Tuning a nanobody against a DUF1566 domain protein

The starting design is a 126-residue nanobody that sits across strands and neighbouring loops of its target, a DUF1566 domain-containing protein from Oxalobacteraceae. All structures and binding outcomes here are computed rather than measured.

Target sequence: MLLGVDGEKDQHIILLPGQATGVTWMDAIAFAVRAGGELPTRREQSLLFANLKREFEQRYYWSSEQHSALSDFAWGQSFSNGDQSIGHKGDVFRARAVRRLPI

Starting nanobody: QVQLVESGGGLVQPGGSLRLSCAASGFTFSGLIPRYMGWFRQAPGQGLEAVAAILTKNDKAYYADSVKGRFTISRDNSKNTLYLQMNSLRAEDTAVYYCAALASSVDDPDYYRMYWGQGTLVTVSS

This is the structural model for those sequences.
């Protein structure tokens, strides 16, 4: 279990073990709950890329964030280059779970 | 190589219309399947925002609330071209408009990549 720090929210971010492959956004959420955590936010994905990139495969991973304007789309991040983009919720990305601990 | 090339931007008065085009090439040769194509825009001093997207599987279209009813996204597969018809333009529509696509690998469907055009400027001003 690896730690990161989100200074704007005064939290430690803990990357939980295991991943899901080939999951829709809803199934990614379900995976994260079963793992005892949540999907990371986009901000947390940026921190994970900067500090824990080696713990990910070079694929897109779902975030917890729905797109505010385009219905049926959610955000994700490439862990090959750190780019964030939206995907249709019915397409498949990977998922990893995080947990947050207050500082 | 994958290329997305926008055209059709320009200066238009409020209430006017423009049609943006995006010529797409290189997906099939590169072993890629676009999952959606879309239009994004960036106004001066602002972040990038999604405007419209169209699913390549069934052409279902999605729009930001700020453009619903005024903008129409469409595709012409015979020309490998994405369009954005912009009607009833307003000053707040002024931005650089980018064509984009999210594509997956044929040989590794778990592998995705986002592709961007160079952008085309739309100015809505009296």
């Amino acid at each position: 279990m690896l730690l990161g720090v989100d200074g704007e929210k005064d939290q430690h971010i803990i990357l939980l073990p295991g991943q899901a492959t080939g999951v829709t956004w809803m199934d990614a959420i379900a995976f994260a709950v079963r793992a005892g955590g949540e999907l990371p936010t986009r901000r947390e994905q940026s921190l994970l890329f900067a500090n824990l990139k080696r713990e990910f495969e070079q694929r897109y991973y779902w975030s917890s964030e729905q797109h505010s304007a385009l219905s049926d789309f959610a955000w994700g991040q490439s862990f090959s280059n750190g780019d964030q983009s939206i995907g249709h919720k019915g397409d498949v990305f990977r998922a990893r779970a995080v947990r947050r601990l207050p500082i | 190589q994958v290329q997305l090339v926008e055209s059709g931007g320009g200066l238009v008065q409020p209430g006017g219309s423009l049609r943006l085009s995006c010529a797409a090439s290189g997906f099939t040769f590169s072993g890629l399947i676009p999952r959606y194509m879309g239009w994004f825009r960036q106004a001066p001093g602002q972040g990038l925002e999604a405007v419209a997207a169209i699913l390549t599987k069934n052409d279902k279209a999605y729009y930001a609330d700020s453009v619903k009813g005024r903008f129409t996204i469409s595709r012409d597969n015979s020309k490998n071209t994405l369009y954005l018809q912009m009607n009833s333009l307003r000053a707040e529509d002024t931005a650089v408009y980018y064509c984009a696509a999210l594509a997956s690998s044929v040989d590794d469907p778990d592998y995705y990549r986002m592709y961007w055009g160079q952008g085309t400027l739309v100015t809505v001003s009296s």

Numbering runs sequentially along each chain, not by an antibody scheme. In the binder's CDR1, Arg35 rests against target Asp91, while Tyr36 meets target Phe73 and Ile86 and hydrogen-bonds to the Ile86 backbone. In CDR2, Ala53, Leu55 and Tyr62 gather around target Phe73 and His88. Framework residues Phe40 and Ala50 touch target Ile86 and Leu70, respectively. CDR3 brings Leu102 and Tyr112 to the patch around target Tyr60 and Phe93, while its Asp108 and Asp110 form salt bridges with target Arg59 and Arg94.

Each variant is built from and compared with the best design so far, called the reference.

Where does Tyr62Val/Asp110Lys/Met114Tyr land relative to the starting reference?

Prediction: Far below it, with no reliable placement on the target. Valine cannot supply binder Tyr62's hydrogen bonds to target Asp72 and His88, and lysine would put a positive charge beside target Arg94. Either could hurt, as could changing binder Met114, which only grazes target Tyr60 and Ser85.

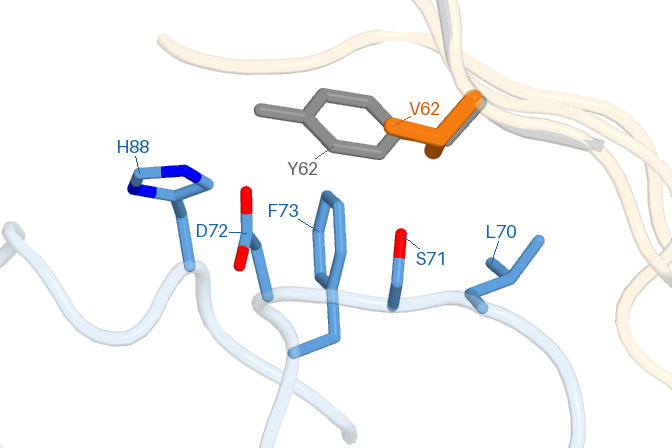
Tyr62Val is overlaid on the reference pose, with the old side chain gray, the new one orange, and target residues including Asp72, Phe73 and His88 blue. The close-ups each come from a single predicted structure, whose polar contacts are dashed; the text goes by what most predictions agree on, which may be fewer bonds.

With Thr56Trp/Leu102Arg/Tyr111Asp, would you expect a stronger or weaker binder?

Prediction: Much weaker. Binder residue 102 leaves target Phe93 to lie against Tyr60 and hydrogen-bond to Ser85, and its new charge may suit this aromatic patch poorly. Binder Asp111 scarcely reaches target Arg59, where tyrosine made firm contact, and binder Tyr112 loses target Val92. Position 56 has no lasting partner either way.

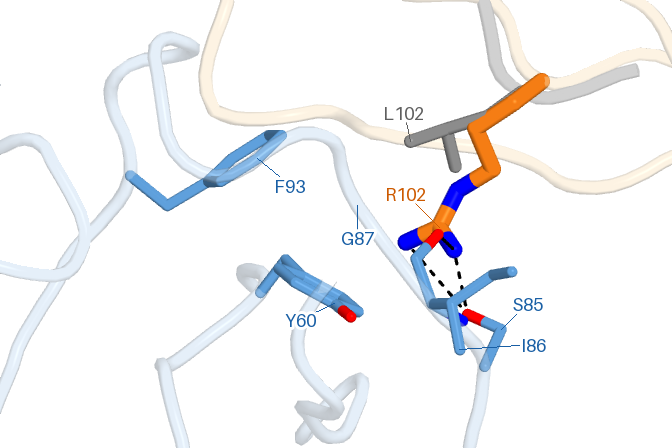
Leu102Arg is shown with target Tyr60, Ser85 and Phe93.

If we swap in Leu55Asn/Tyr112Phe, does the modelled binder hold on any differently?

Prediction: Yes, it loses hold badly and finds no dependable pose. Asparagine puts a polar group where leucine rests on target His88, and phenylalanine removes the hydroxyl from a ring lying against target Tyr60, Val92 and Phe93. Their effects cannot be separated here.

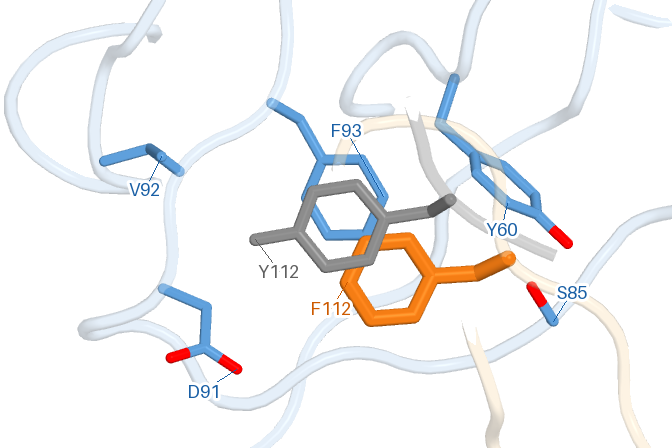
Tyr112Phe is shown with target Tyr60, Val92 and Phe93.

If we make Ala53Leu/Asp110His/Arg113Trp, do we lose predicted affinity?

Prediction: Yes, it falls steeply, and the binding geometry becomes uncertain. Leucine may crowd target Phe73 where alanine fits, and a mostly neutral histidine is a poor salt-bridge partner for target Arg94. Tryptophan adds bulk where binder Arg113 only brushes target Tyr60.

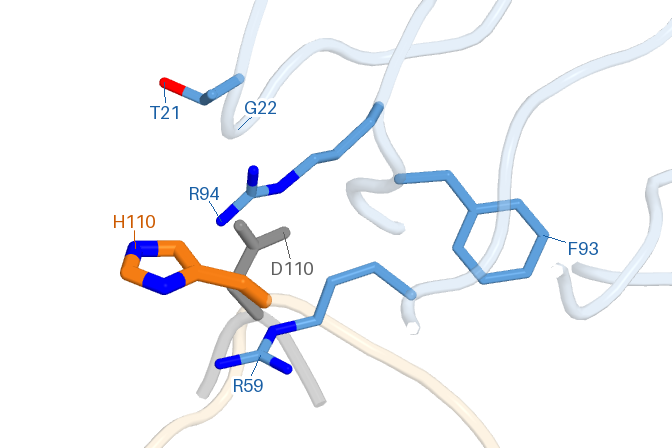
Asp110His is overlaid on the reference pose near target Arg59, Phe93 and Arg94.

Can you tell whether Tyr62Trp/Tyr111Lys gains or loses predicted affinity?

Prediction: It loses a great deal, and no trustworthy complex emerges. Tryptophan keeps an aromatic ring but probably cannot reproduce tyrosine's hydrogen bonds to target Asp72 and His88. Lysine replaces a ring resting on target Arg59 with a charge that may repel it.

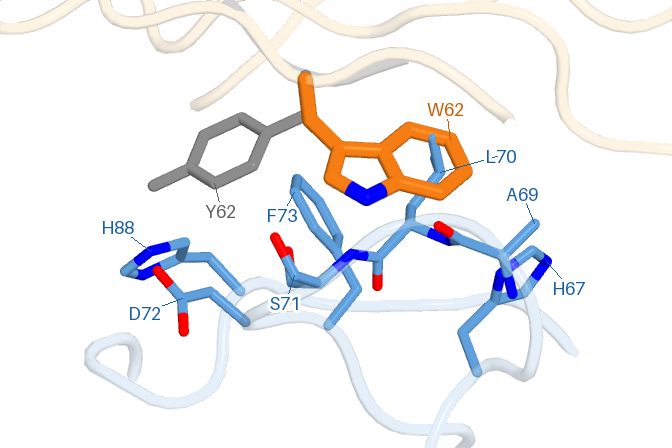
Tyr62Trp is overlaid on the reference pose near target Asp72, Phe73 and His88.

Where does Tyr36Trp/Tyr112Leu land relative to the reference?

Prediction: Above it, and both mutations carry forward. Binder Trp36 keeps the contacts with target Phe73 and Ile86, including the backbone hydrogen bond, and its larger ring may fill the site better. Binder Leu112 retains target Tyr60 and Phe93 but gives up Val92. Elsewhere, binder Arg35 gains a salt bridge with target Asp91 and binder Asp110 a backbone hydrogen bond with target Tyr60, although binder Tyr62 loses its bond to target Asp72 and binder Leu102 leaves target Phe93. Neither mutation can take sole credit.

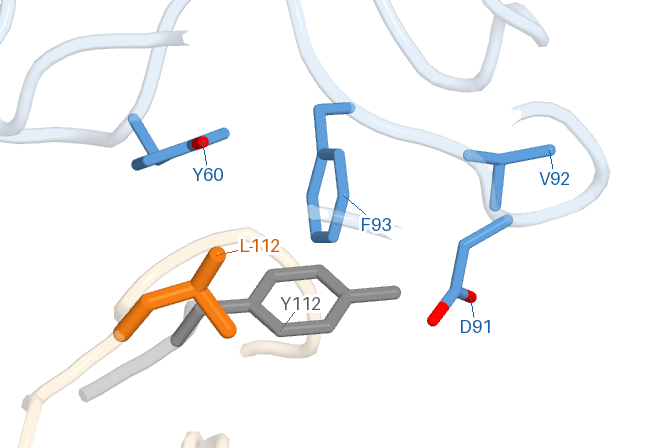
Tyr112Leu is shown with target Tyr60, Val92 and Phe93.

Would you expect Asp108Asn/Tyr111Val/Arg113Gly to give a stronger or weaker binder?

Prediction: Neither; it is comparable, so the reference stays. Binder Asn108 trades the salt bridge with target Arg59 for a hydrogen bond, and binder Val111 still leans on that arginine. Glycine gives up only a glancing touch on target Asn81. This part of CDR3 appears fairly tolerant.

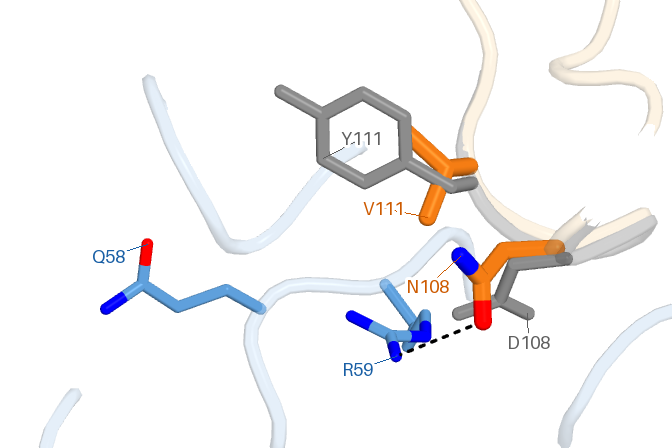
Tyr111Val and Asp108Asn are shown with target Gln58 and Arg59.

If we swap in Tyr62Asn/Leu102Val/Tyr111Phe, does the modelled grip change?

Prediction: Yes, it loosens greatly. Binder Asn62 finds hydrogen bonds at target Ser71 and Asp72 but abandons Phe73 and His88, and binder Trp36 loses its bond to the target backbone. Binder Val102 has no stable partner, while Phe111 stays against target Arg59. New polar contacts, including a salt bridge from binder Lys60 to target Asp72, apparently cannot replace the aromatic packing.

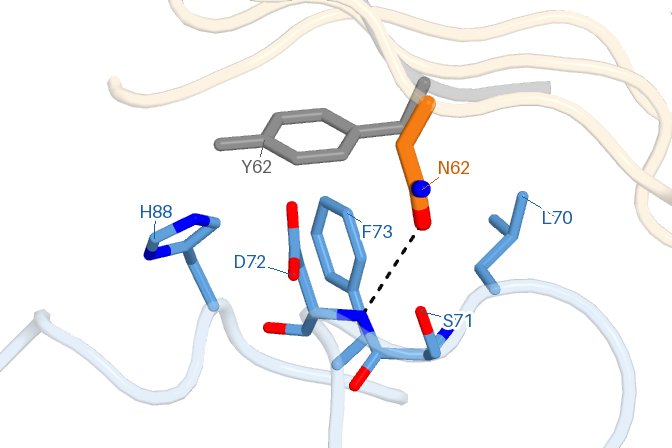
Tyr62Asn is shown with target Ser71, Asp72, Phe73 and His88.

If we make Arg35Tyr/Trp36Leu, do we lose predicted affinity?

Prediction: Yes, it drops sharply, and the binder cannot be placed with confidence. Tyrosine lacks the charge to pair with target Asp91. Leucine offers target Phe73 and Ile86 less surface than tryptophan and has no side-chain hydrogen-bond donor. Both changes plausibly contribute.

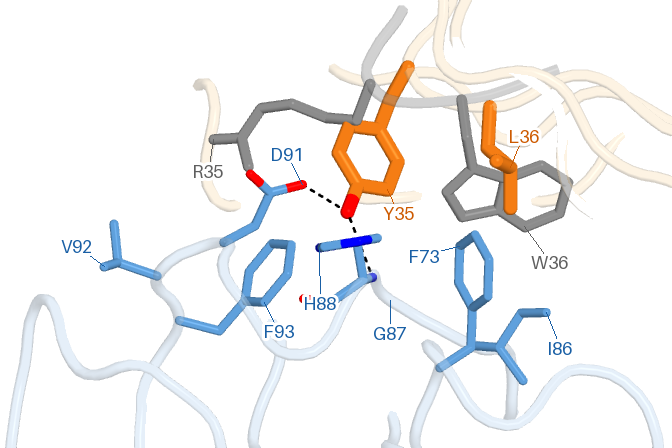
Arg35Tyr and Trp36Leu are shown with target Phe73, Ile86 and Asp91.

Does Ser105Asp/Met114Arg gain or lose predicted affinity?

Prediction: It gains, and becomes the reference. Where methionine merely skims target Ser85, binder Arg114 lies against Asp83 and Ser85, forms a salt bridge with Asp83 and hydrogen-bonds to the target's Gln84 backbone. Its reach and charge seem well matched to this polar strand. Binder Leu102 also settles onto target Tyr60 and Phe93, while binder Asp110 loses its backbone bond. Binder position 105 stays out of steady contact, so arginine is the likelier cause, though it is not tested alone.

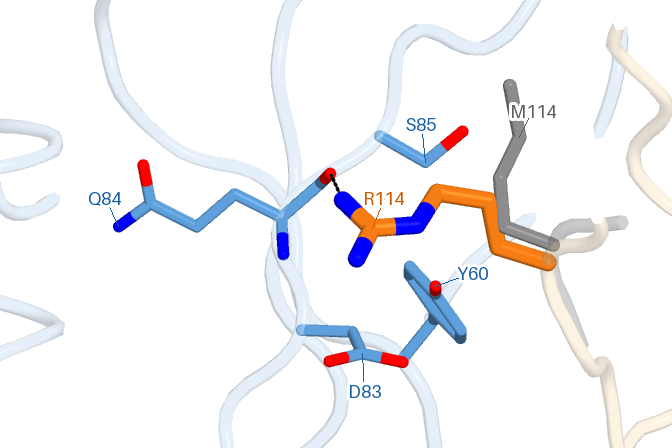
Met114Arg is shown with target Asp83, Gln84 and Ser85.

Where does Thr28Ala/Phe29Arg/Leu32Gly land relative to the reference?

Prediction: Above it, and all three mutations are kept. None of these CDR1 positions touches the target consistently before or after, so their own contacts do not explain the gain. The loop may settle differently, since nearby Arg35 adds packing against target Asp91 and a hydrogen bond to the target's Val92 backbone. Meanwhile, binder Tyr111 moves from target Arg59 to Ser80, and binder Asp110 loses its salt bridge with target Arg94.

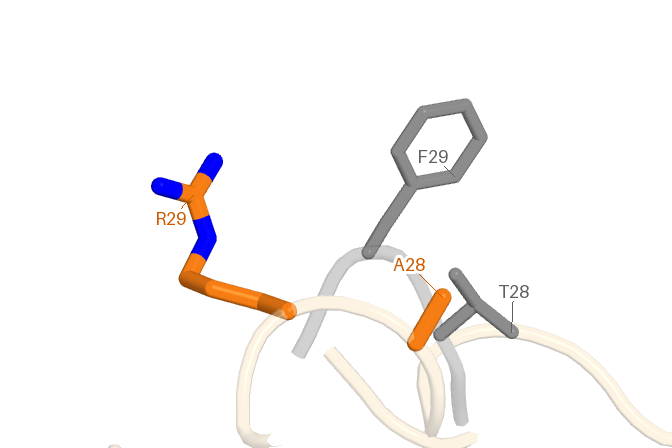
Thr28Ala and Phe29Arg are shown with no target residue near enough to draw.

With Trp36Val/Tyr62Phe/Leu102His, would you expect a stronger or weaker binder?

Prediction: Far weaker, with no convincing bound arrangement. Valine removes the large ring against target Phe73 and Ile86, phenylalanine lacks the hydroxyl that probably bonds to target His88, and histidine brings polarity to target Tyr60 and Phe93. Any of these could be costly.

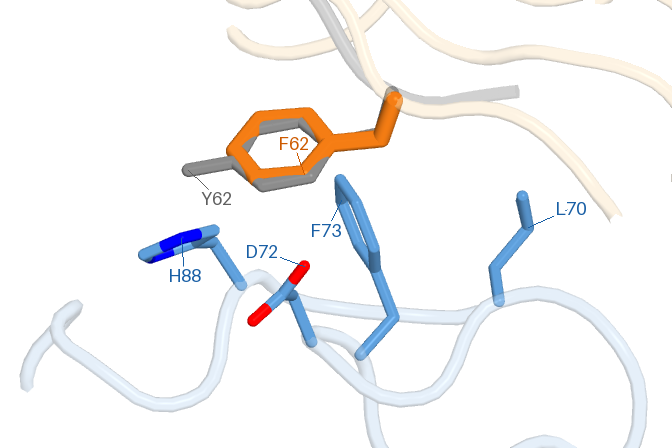
Tyr62Phe is shown with target Asp72, Phe73 and His88.

If we swap in Trp36Leu/Leu55Ile/Leu112Val, does the modelled binder hold on any differently?

Prediction: Yes, it holds far less well, and its position is unresolved. This is another steep fall involving Trp36Leu, which casts suspicion on losing the ring. Isoleucine and valine remain hydrophobic but branch close to the backbone, so they may fit less well than the leucines against target His88 and Phe93, respectively.

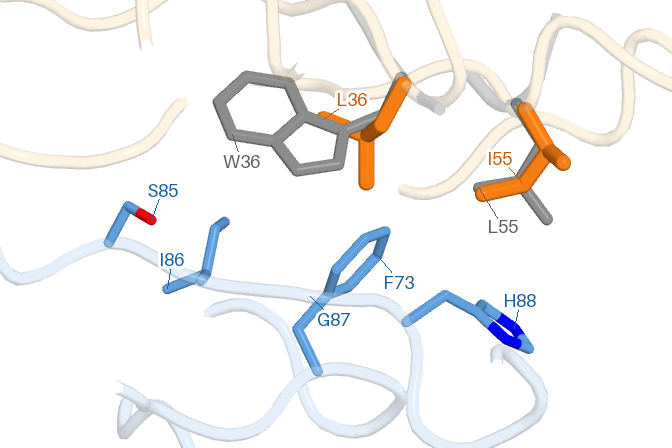
Trp36Leu and Leu55Ile are shown with target Phe73, Ile86 and His88.

If we make Trp36Phe/Leu55Tyr/Arg114Lys, do we lose predicted affinity?

Prediction: Yes, by a wide margin. Binder Phe36 still meets target Phe73 and Ile86 but lacks the backbone hydrogen bond. Binder Lys114 keeps target Gln84 and Ser85 yet loses Asp83, and binder Tyr55 exchanges target Phe73 for Asp91 while retaining His88. Keeping a ring or a charge does not guarantee keeping the same interactions.

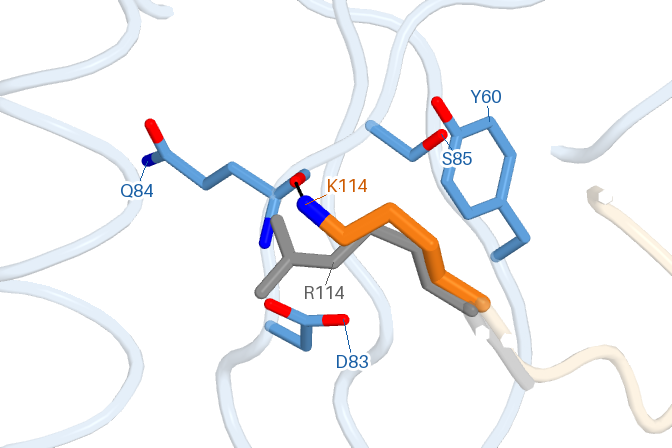
Arg114Lys is shown with target Asp83, Gln84 and Ser85.

Can you tell whether Leu112Phe/Arg114Tyr gains or loses predicted affinity?

Prediction: It loses heavily. Binder Phe112 still touches target Tyr60 and Phe93, but binder Tyr114 keeps only target Ser85, without the Asp83 salt bridge or Gln84 backbone bond. That points toward position 114, although the bulkier ring at 112 may contribute, and binder Arg35 also loses its bond to target Val92.

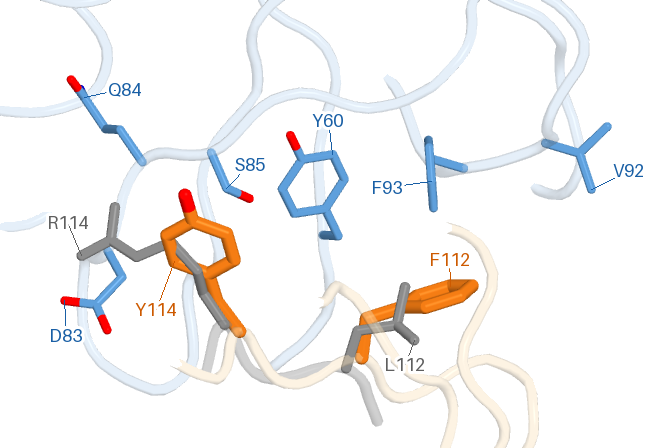
Arg114Tyr and Leu112Phe are shown with target Tyr60, Asp83, Ser85 and Phe93.

Where does Tyr62Ile/Leu102Ile land relative to the reference?

Prediction: Far below it, without a reliable pose. Isoleucine at binder position 62 offers neither a ring for target Phe73 nor a hydroxyl for target His88. That seems the larger disruption, though altered branching at binder position 102 could also disturb packing against target Tyr60 and Phe93.

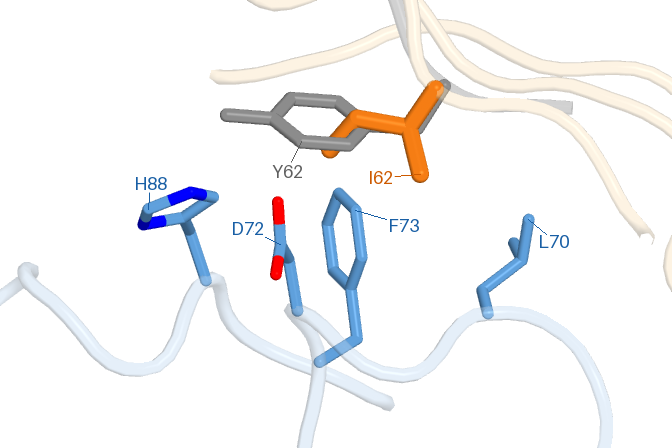
Tyr62Ile is shown with target Asp72, Phe73 and His88.

Would you expect Trp36Gln/Asp110Asn/Arg113Gly to give a stronger or weaker binder?

Prediction: Much weaker, and how it would sit is unclear. Binder Asp110 and Arg113 only brush the target in the reference, and Arg113Gly has already appeared in a neutral variant. The likeliest cause is glutamine, which can donate a hydrogen bond but lacks tryptophan's broad hydrophobic face for target Phe73 and Ile86.

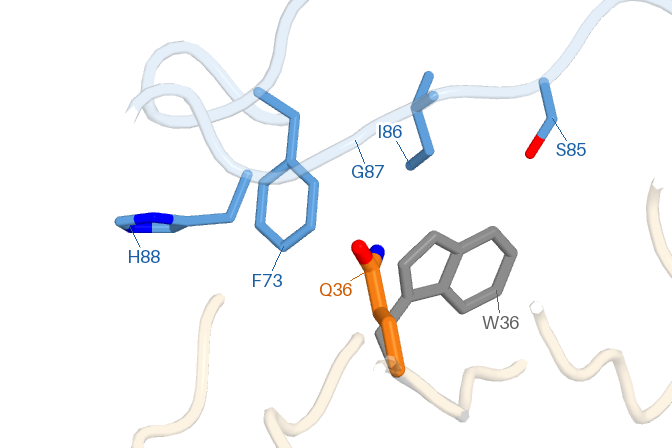
Trp36Gln is overlaid on the reference pose near target Phe73 and Ile86.

If we swap in Tyr111Val/Leu112Ile, does the modelled grip change?

Prediction: Yes, it weakens, and the reference stays. Binder Val111 contacts target Arg59 instead of Ser80, while binder Ile112 keeps target Tyr60 and Phe93. Since Tyr111Val also belongs to the earlier neutral variant, the cause may be isoleucine's shape or the loss of the more recently acquired Ser80 contact. The contacts do not settle which.

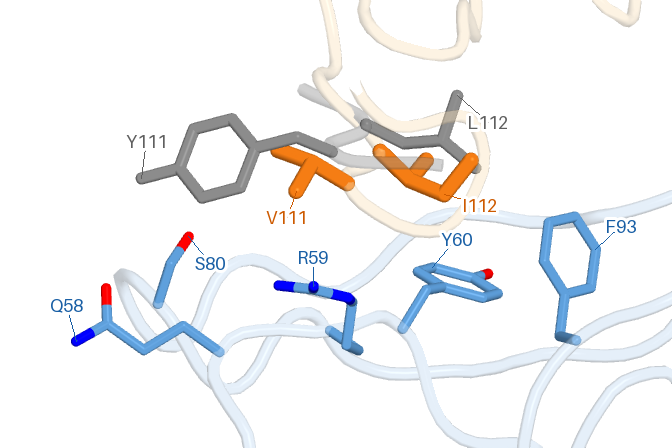
Leu112Ile and Tyr111Val are shown with target Arg59, Tyr60, Ser80 and Phe93.

The best design overall carries Thr28Ala/Phe29Arg/Leu32Gly/Tyr36Trp/Ser105Asp/Tyr112Leu/Met114Arg. It is predicted to bind far better than the starting design, and its interface is modelled with confidence.

Final nanobody: QVQLVESGGGLVQPGGSLRLSCAASGFARSGGIPRWMGWFRQAPGQGLEAVAAILTKNDKAYYADSVKGRFTISRDNSKNTLYLQMNSLRAEDTAVYYCAALASDVDDPDYLRRYWGQGTLVTVSS

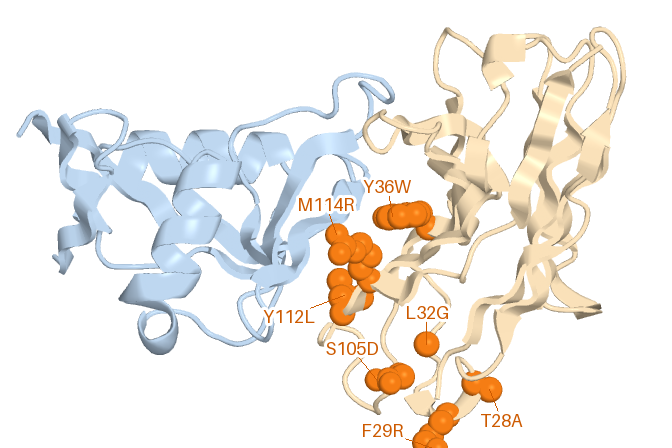
The final complex shows the target in pale blue, the binder in pale orange and the side chains that differ from the start as orange spheres.

Against this target, the predictions favor aromatic side chains that also hydrogen-bond around target Phe73. Binder Trp36 does this at target Ile86, and binder Tyr62 at target His88, supported by a small Ala53 and a hydrophobic Leu55. At target Tyr60 and Phe93, they favor leucines at binder positions 102 and 112. For target Asp91 and Asp83, they favor arginines at binder positions 35 and 114, each combining a salt bridge with a bond to the nearby target backbone. Binder positions 108, 111 and 113 appear more forgiving, and CDR1 positions outside the interface may help indirectly.

The predictions argue against replacing binder Tyr62, stripping position 36 of its ring or hydrogen-bond donor, substituting Arg35 or Arg114, and exchanging the interface leucines for polar or beta-branched residues. Because the mutations come in groups, these preferences are inferred from patterns across variants.